# Substitutions in a minibinder against an rRNA methyltransferase PUA-like domain

The target is the rRNA small subunit methyltransferase F RNA-binding PUA-like domain-containing protein from Thermococci.

Target sequence: MDVRELLIEQYGYAPDDLVLEVRGKRIYAYKPCELKEEGHEGIYIGAIEKDGIRLTIEGAFIIGPKAEKNVIELDDEKARAWMSGKDVEVGVKGNAWVILKWRNFWLGGGKLVDGVVKNYVPKERRLVL

Starting binder sequence: GESIEERIIKKTKIIWKLMEKLLEKAEKGEEDKELEKIIEKYIFNLLKEFLDEDELKKYIKNQ

Predicted structure:
């Protein structure tokens, strides 16, 4: 199953207008414009994990607005905790890669494991407490 | 010059910082609708790098 099919299966959406290219375990997205400069300029949007695709912060901004499933909404308190690099407890059981949403914004990808979403916000992107 | 990846990461970093400011206000019991609209505009400008005009119009109406 290719990356586009996996994104649709996991999130209900894959970008129609973007080329999705796998380099190692990383998924890069770019427009198929008339020119593919250097062929390696794209946006790192996700990582292929053992059991699915984990979205990056950038990937969540691109996919989240049209995602149809595996979106978990956070209140203000949990959004701050998440953006600060903390795992967050949610009221949803299950085991899946998910997108975190706060208000009308998307906060990256995480792993839902039995009511807790594990944090993958890069250290350099985390809020300072 | 600057790669598209570098440009997009700069935009998401700005959006992330604006969201932090909105959170700080919310913790004080303050709702800042103007800041929310600014963040939405920054996200819209980010999405213009990837979505065509028809998709952008749908996003504006719903988000």
């Amino acid at each position: 199953m290719d990356v586009r099919e996996l994104l649709i299966e996991q999130y209900g959406y894959a970008p129609d207008d973007l080329v999705l290219e796998v380099r190692g375990k990383r998924i890069y997205a770019y427009k198929p414009c008339e020119l593919k400069e250097e062929g390696h300029e794209g946006i790192y949007i996700g990582a292929i994990e053992k059991d699915g695709i984990r979205l990056t912060i950038e990937g969540a901004f691109i996919i989240g607005p049209k995602a149809e499933k595996n979106v978990i909404e956070l209140d203000d308190e949990k959004a701050r905790a998440w953006m600060s690099g903390k795992d967050v407890e949610v009221g949803v059981k299950g085991n899946a890669w998910v997108i975190l949403k706060w208000r009308n914004f998307w906060l990256g990808g995480g792993k839902l494991v039995d009511g807790v979403v594990k944090n993958y916000v890069p250290k350099e992107r985390r809020l300072v407490l | 010059g600057e790669s598209i990846e570098e440009r997009i990461i700069k935009k998401t970093k700005i959006i992330w910082k604006l969201m932090e400011k909105l959170l700080e206000k919310a913790e004080k019991g303050e709702e800042d609708k103007e800041l929310e609209k600014i963040i939405e505009k920054y996200i819209f400008n980010l999405l213009k790098e990837f979505l065509d005009e028809d998709e952008l119009k749908k996003y504006i109406k719903n988000q």

All structures and binding effects described here are computed predictions, not experimental measurements.

## Design 1: I to V at position 9, A to L at position 26

Both substitutions lie in the binder's first helix, where I9 rests against target E58 and A26 only grazes target D76 and R103. The result is a predicted gain, and this design becomes the parent sequence. V9 keeps the E58 contact, while L26 lies against target D76, W102 and R103. Leucine plausibly fills space that alanine leaves empty, although the valine may also contribute.

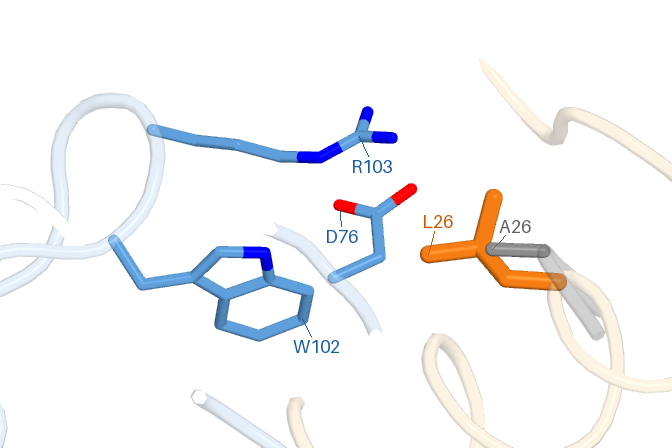
A to L at position 26 beside target D76, W102 and R103, with the old side chain gray, the new one orange and target residues blue. Throughout, dashed lines are the polar contacts of just the one model drawn; the text follows the consensus of the predictions, so the two can differ.

## Design 2: E to D at position 5, E to D at position 49

Binder E5, in the first helix, touches target I43, and E49, in the second, has a backbone hydrogen bond with target K31. Predicted binding is essentially unchanged, so the parent sequence stays. Both interactions survive, and D5 adds a hydrogen bond to the backbone of target Y44. Neither site appears to need the length of glutamate.

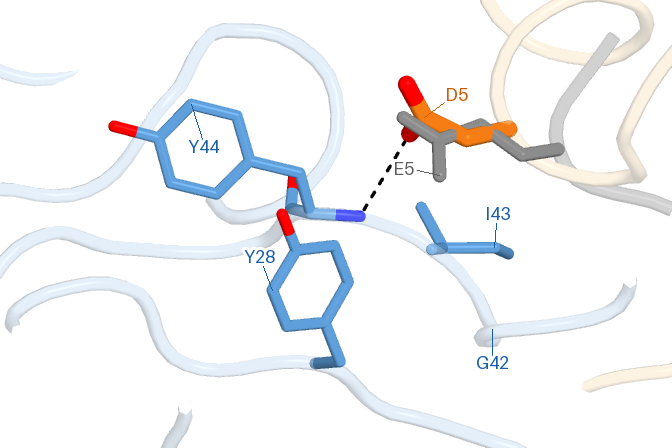
E to D at position 5, with target G42, I43 and Y44.

## Design 3: E to K at position 40, Q to E at position 63

In the second helix, binder E40 hydrogen-bonds to target N104, which the terminal Q63 only brushes. The pair gives a predicted loss and is set aside. K40 has little contact with target N104 or F105, and E63 has no lasting partner. Lysine cannot accept a hydrogen bond as a carboxylate does, which may explain the loss.

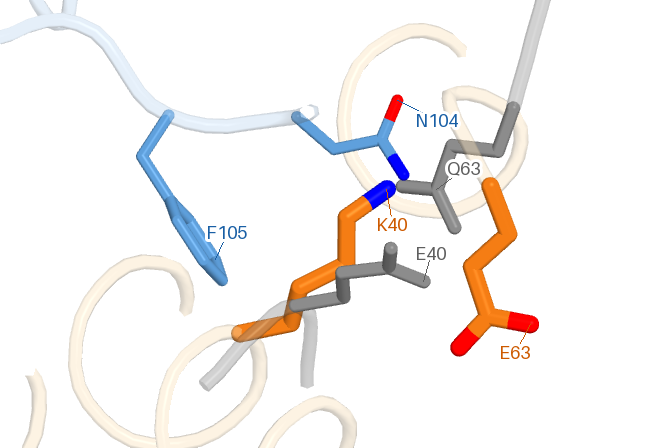
E to K at position 40 and Q to E at position 63, with target N104 and F105.

## Design 4: E to V at position 31, E to A at position 36

Binder E31, in a loop, and E36, in the second helix, both form salt bridges with target R103; E31 also sits near the like-charged target D76. A predicted loss follows, and neither substitution is kept. V31 leaves the interface, and A36 only skims target F105. Giving up the salt bridges probably costs more than relieving the repulsion from D76 returns.

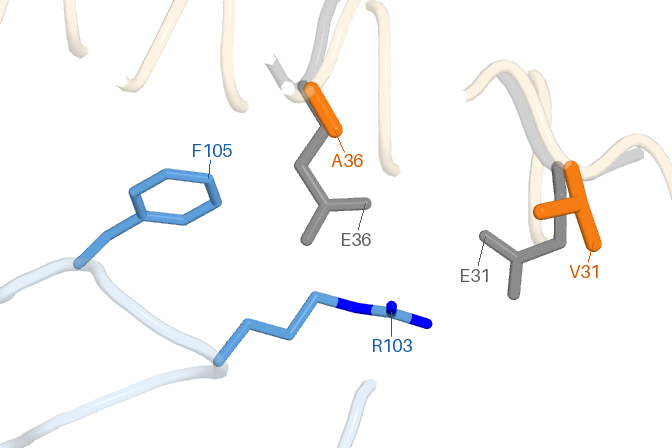
E to V at position 31 and E to A at position 36, with target R103 and F105.

## Design 5: E to Q at position 40, E to Q at position 49

These substitutions neutralize binder E40, the partner of target N104, and E49, whose backbone bonds to target K31. The design shows a predicted loss and is dropped. Q49 retains the backbone bond, but Q40 lies against target F105 and no longer bonds to N104. Lysine and glutamine both forfeit that bond, suggesting that position 40 favors a carboxylate, though neither is tested alone.

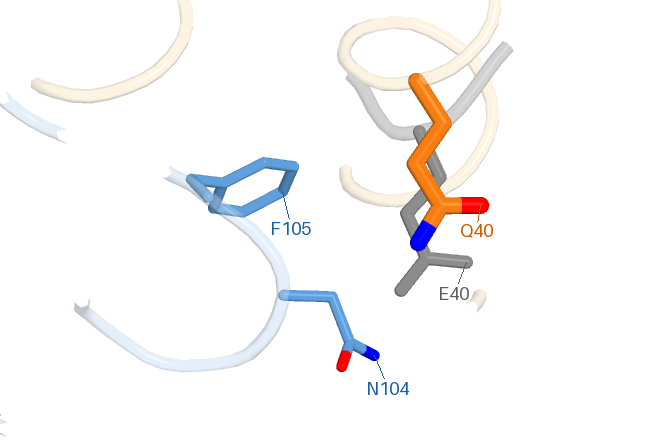
E to Q at position 40, with target N104 and F105.

## Design 6: L to I at position 23, E to D at position 27

Late in the first helix, binder L23 contacts target R80 and W102, and E27 forms a salt bridge with R80. There is no clear predicted change, and the parent sequence stands. I23 meets the same residues and D27 keeps the salt bridge, so preserving hydrophobicity and charge seems sufficient here.

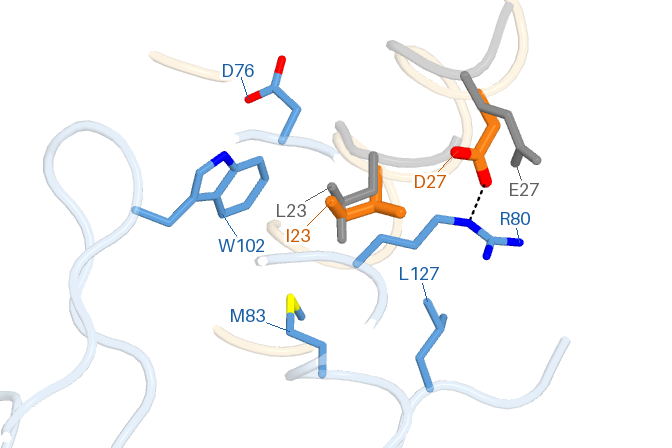
L to I at position 23 and E to D at position 27, with target R80 and W102.

## Design 7: V to G at position 9, I to M at position 15

Along the first helix, binder V9 touches target E58 and I15 touches target F61. Together the substitutions bring a large predicted loss and are discarded. M15 still reaches F61, but G9 makes no stable contact. Binder T12 loses its hydrogen bond to target R125, and binder K13 also parts from that arginine. Glycine removes packing and tends to destabilize helices, making it a plausible cause, but methionine may share responsibility.

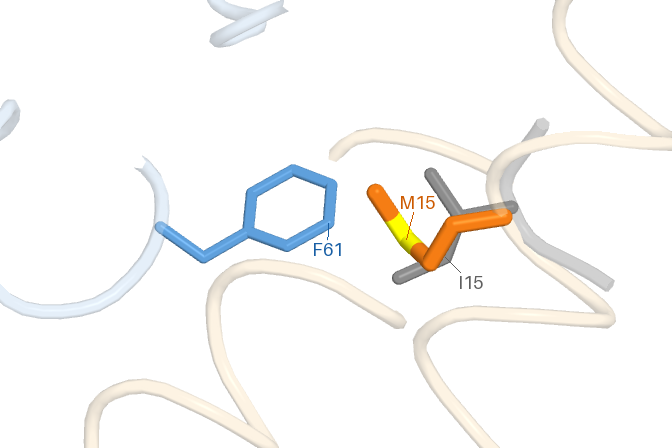
I to M at position 15, with target F61.

## Design 8: I to V at position 4, I to L at position 8

Binder I4 and I8, a turn apart in the first helix, both lean on target I43. The outcome is a predicted loss, leaving the parent sequence in place. Both replacements still touch I43, with V4 also reaching target H40 and L8 reaching target E58. Binder L46 loses target F61, but the contacts offer no clear explanation.

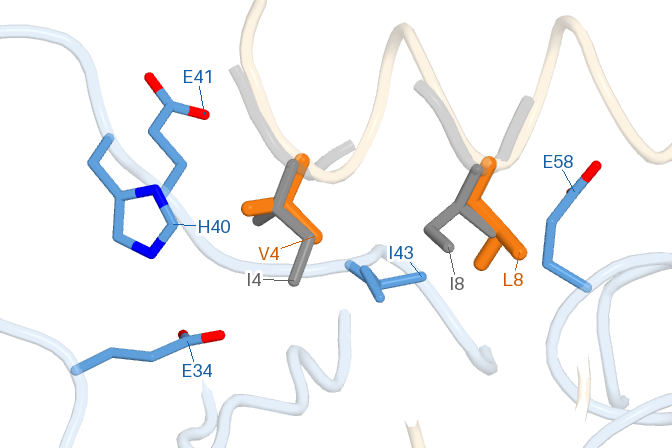
I to V at position 4 and I to L at position 8, with target H40, I43 and E58.

## Design 9: E to Q at position 5, F to V at position 50

Binder E5 touches target I43, while F50, at the end of the second helix, contacts target I43 and I62. This combination yields a predicted gain and becomes the parent sequence. Q5 hydrogen-bonds to the backbone of target Y44, and V50 keeps both hydrophobic partners. Binder I4, I8 and W16 gain contacts with target G42, E58 and F61, respectively.

The smaller valine may let the helices settle more closely. Aspartate at position 5 also bonds to Y44, without a predicted gain in design 2, so that bond alone is an unlikely explanation. The effects of the two substitutions cannot be separated.

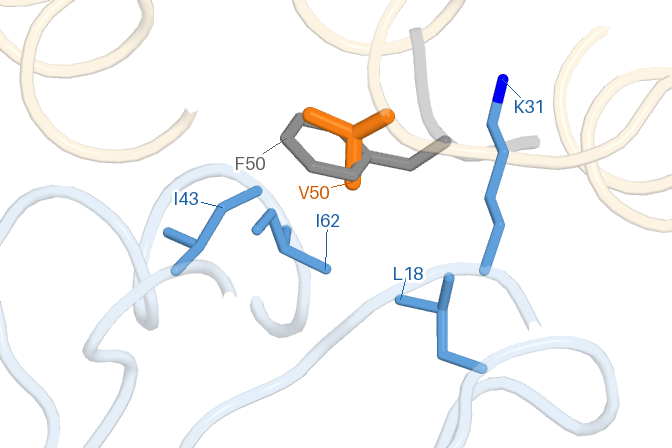
F to V at position 50, with target L18, K31, I43 and I62.

## Design 10: I to L at position 4, K to M at position 13

In the first helix, binder I4 sits against target G42 and I43, and K13 lies along target R125. Predicted binding stays level, and the design is not adopted. L4 and M13 keep these contacts, suggesting that position 13 serves mainly through its aliphatic length rather than its charge.

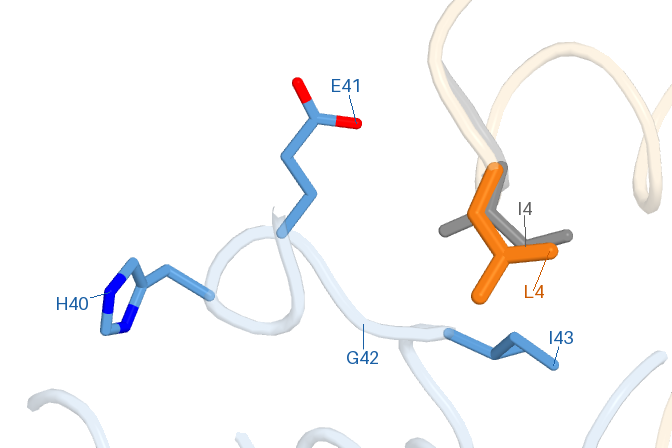
I to L at position 4, with target G42 and I43.

## Design 11: W to K at position 16, N to Q at position 62

Binder W16, midway along the first helix, contacts target I57, F61, M83, V121 and L127; N62, in the third helix, grazes target K66. The substitutions produce a predicted loss and are not retained. K16 keeps I57 and M83 and bonds to the backbone of target R125, but places a positive charge near that arginine. Q62 has no persistent contact. Losing the broad indole ring from a hydrophobic site is the likelier cause.

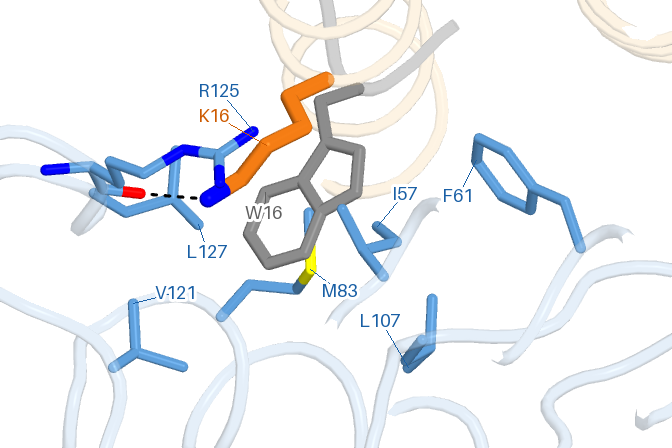
W to K at position 16, with target I57, F61, M83, V121, R125 and L127.

## Design 12: L to I at position 23, E to K at position 24

Binder L23 contacts target R80 and W102, whereas its neighbor E24 has no regular partner. The predicted effect is neutral, and the parent sequence is retained. I23 adds target A79, and K24 only brushes target L127. Position 24 probably tolerates charge reversal because it is peripheral to the interface.

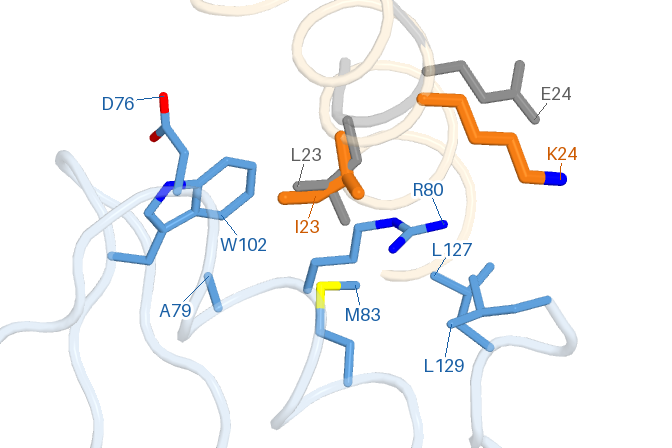
L to I at position 23 and E to K at position 24, with target A79, R80, W102 and L127.

## Design 13: I to K at position 15, K to R at position 58

Binder I15 rests on target F61, and K58, in the third helix, forms a salt bridge with target D16. A large predicted loss rules this design out. K15 still touches F61, but R58 loses the salt bridge, and binder W16 loses F61. A charge beside this aromatic ring may be costly. Both designs altering I15 show large predicted losses, consistent with a preference for isoleucine, although each carries another substitution.

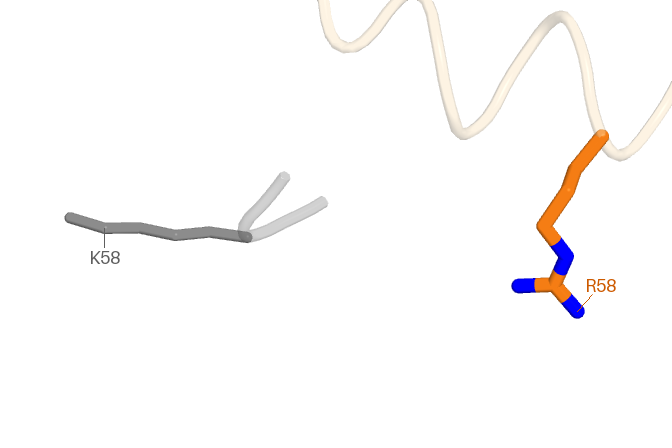
K to R at position 58, with the old binder laid onto the new pose and no target residue close enough to draw.

## Design 14: I to L at position 43, D to L at position 52

Binder I43, in the second helix, contacts target F61 and F105, and D52, in a loop, lies against the like-charged target D17. The prediction shows neither gain nor loss, so the parent sequence continues. L43 keeps F61 and trades F105 for target W106. L52 touches target D17 and K31, with a backbone hydrogen bond to D17. Any relief from repulsion may be offset by the contacts binder W16 loses with target F61 and L127.

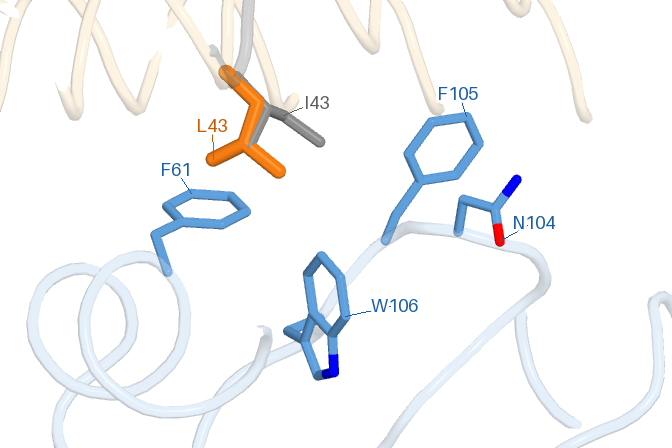
I to L at position 43, with target F61, F105 and W106.

## Design 15: Q to V at position 5, L to Y at position 26

Near opposite ends of the first helix, binder Q5 bonds to the backbone of target Y44 and L26 contacts target D76, W102 and R103. The predicted loss is large, and both substitutions are dropped. Y26 keeps the same neighbors, but V5, unable to form a side-chain hydrogen bond, touches target E41 instead. Binder I4 loses target G42 and I43, suggesting that the start of the helix is displaced, through either the missing bond or the bulkier tyrosine.

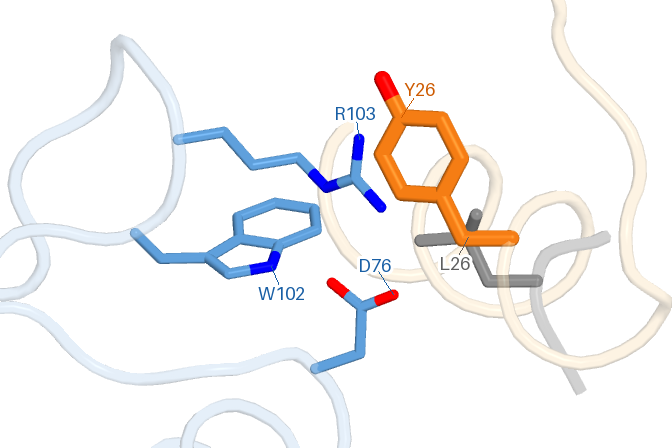
L to Y at position 26, with target D76, W102 and R103.

## Design 16: I to L at position 4, L to I at position 23

Binder I4 meets target G42 and I43, and L23 meets target R80 and W102. Little changes in predicted binding, and the parent sequence remains. L4 keeps only I43, while I23 keeps both partners. These sites appear to accept either isomer.

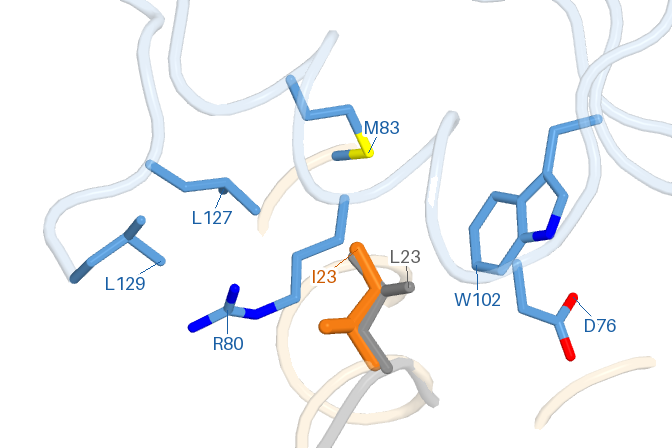
L to I at position 23, with target R80 and W102.

## Design 17: L to I at position 23, L to F at position 51

Binder L23 contacts target R80 and W102, while L51, in the loop after the second helix, contacts target P15 and L18. With no appreciable predicted change, the design is not carried forward. Both sites keep their partners; I23 adds target M83 and F51 adds target I62. There seems to be room for a ring at position 51, but no evident benefit.

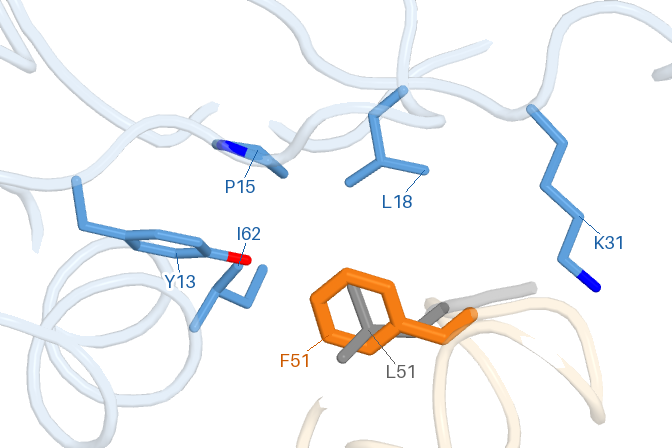
L to F at position 51, with target P15, L18 and I62.

## Design 18: E to K at position 24, L to F at position 46

Binder E24 makes no consistent target contact, and L46, in the second helix, touches target F61. Predicted binding is comparable to that of the parent sequence, which is kept. K24 stays clear of the target, while F46 spans target E58, F61 and I62. Binder I8 and V9 lose E58 and W16 loses F61, so the ring may simply redistribute packing.

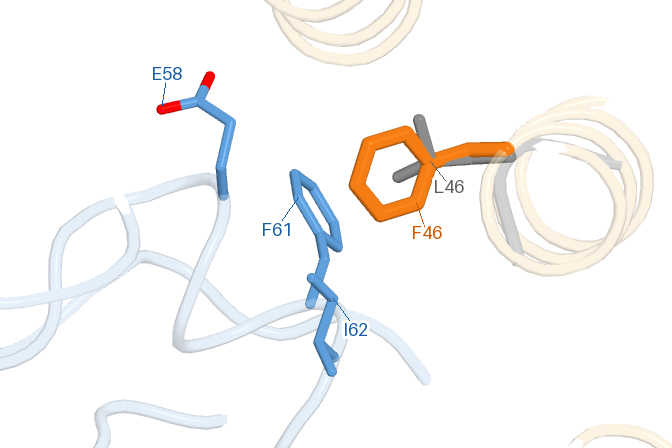
L to F at position 46, with target E58, F61 and I62.

## Design 19: E to R at position 49, Y to P at position 59

Binder E49 has a backbone bond to target K31. Y59, in the third helix, hydrogen-bonds to target Y13 and the I62 backbone and touches target P65 and K66. The design is neutral in the prediction and is not adopted. R49 only grazes K31, and P59 has no stable contact. A new backbone bond from binder E55 to target K66 may compensate, but the tolerance is largely unexplained.

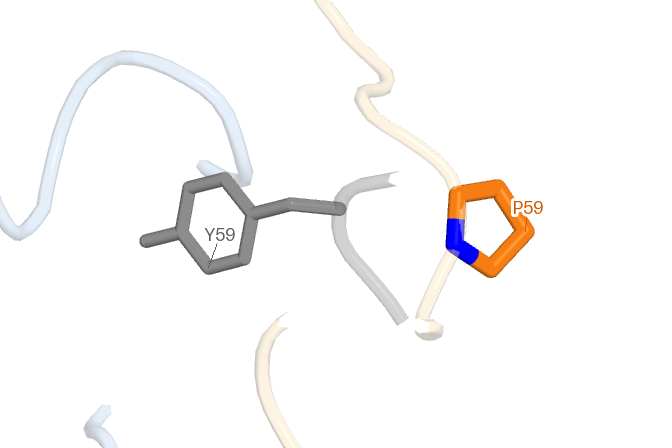
Y to P at position 59, with the old binder laid onto the new pose and no target residue close enough to draw.

## Final sequence and target preferences

The best sequence is design 9, which carries E to Q at position 5, I to V at position 9, A to L at position 26 and F to V at position 50. It shows a large predicted gain over the start, with a confidently modelled interface.

Final binder sequence: GESIQERIVKKTKIIWKLMEKLLEKLEKGEEDKELEKIIEKYIFNLLKEVLDEDELKKYIKNQ

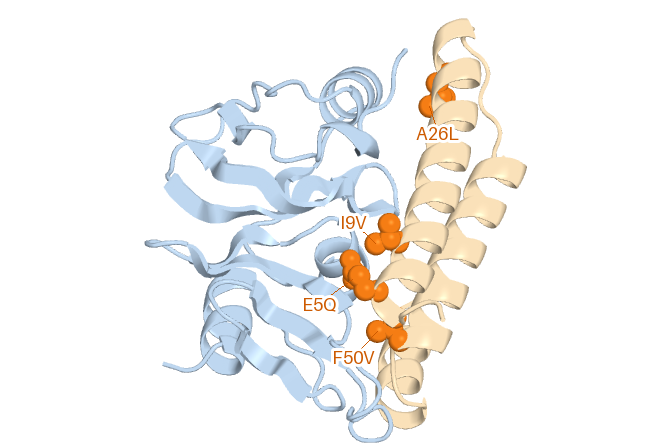
The final complex, with the target pale blue, the binder pale orange and side chains that differ from the start as orange spheres.

Allowing for the paired substitutions, the predictions favor a hydrophobic face centered on binder I15, W16 and M19, covering target F61, M83 and their neighbors. Binder L22, L23 and L26 extend it over target W102, while I39, I43 and L46 meet target F105 or F61. Isoleucine suits position 8, and valine suits positions 9 and 50.

Around this face, the predictions favor hydrogen-bonding side chains at binder position 5, for the target Y44 backbone, and position 12, for target E58 and R125. They favor acids at position 27 for target R80, at 31 and 36 for target R103, and at 40 for target N104, with lysine at 58 for target D16.

Binder positions 4 and 23 accept leucine or isoleucine, and positions 24, 49 and 59 appear permissive. Phenylalanine at 46 or 51 adds contacts without a predicted gain. The predictions argue against glycine at 9, methionine or lysine at 15, lysine at 16, valine at 5 combined with tyrosine at 26, and removal of the acids facing target R103 and N104.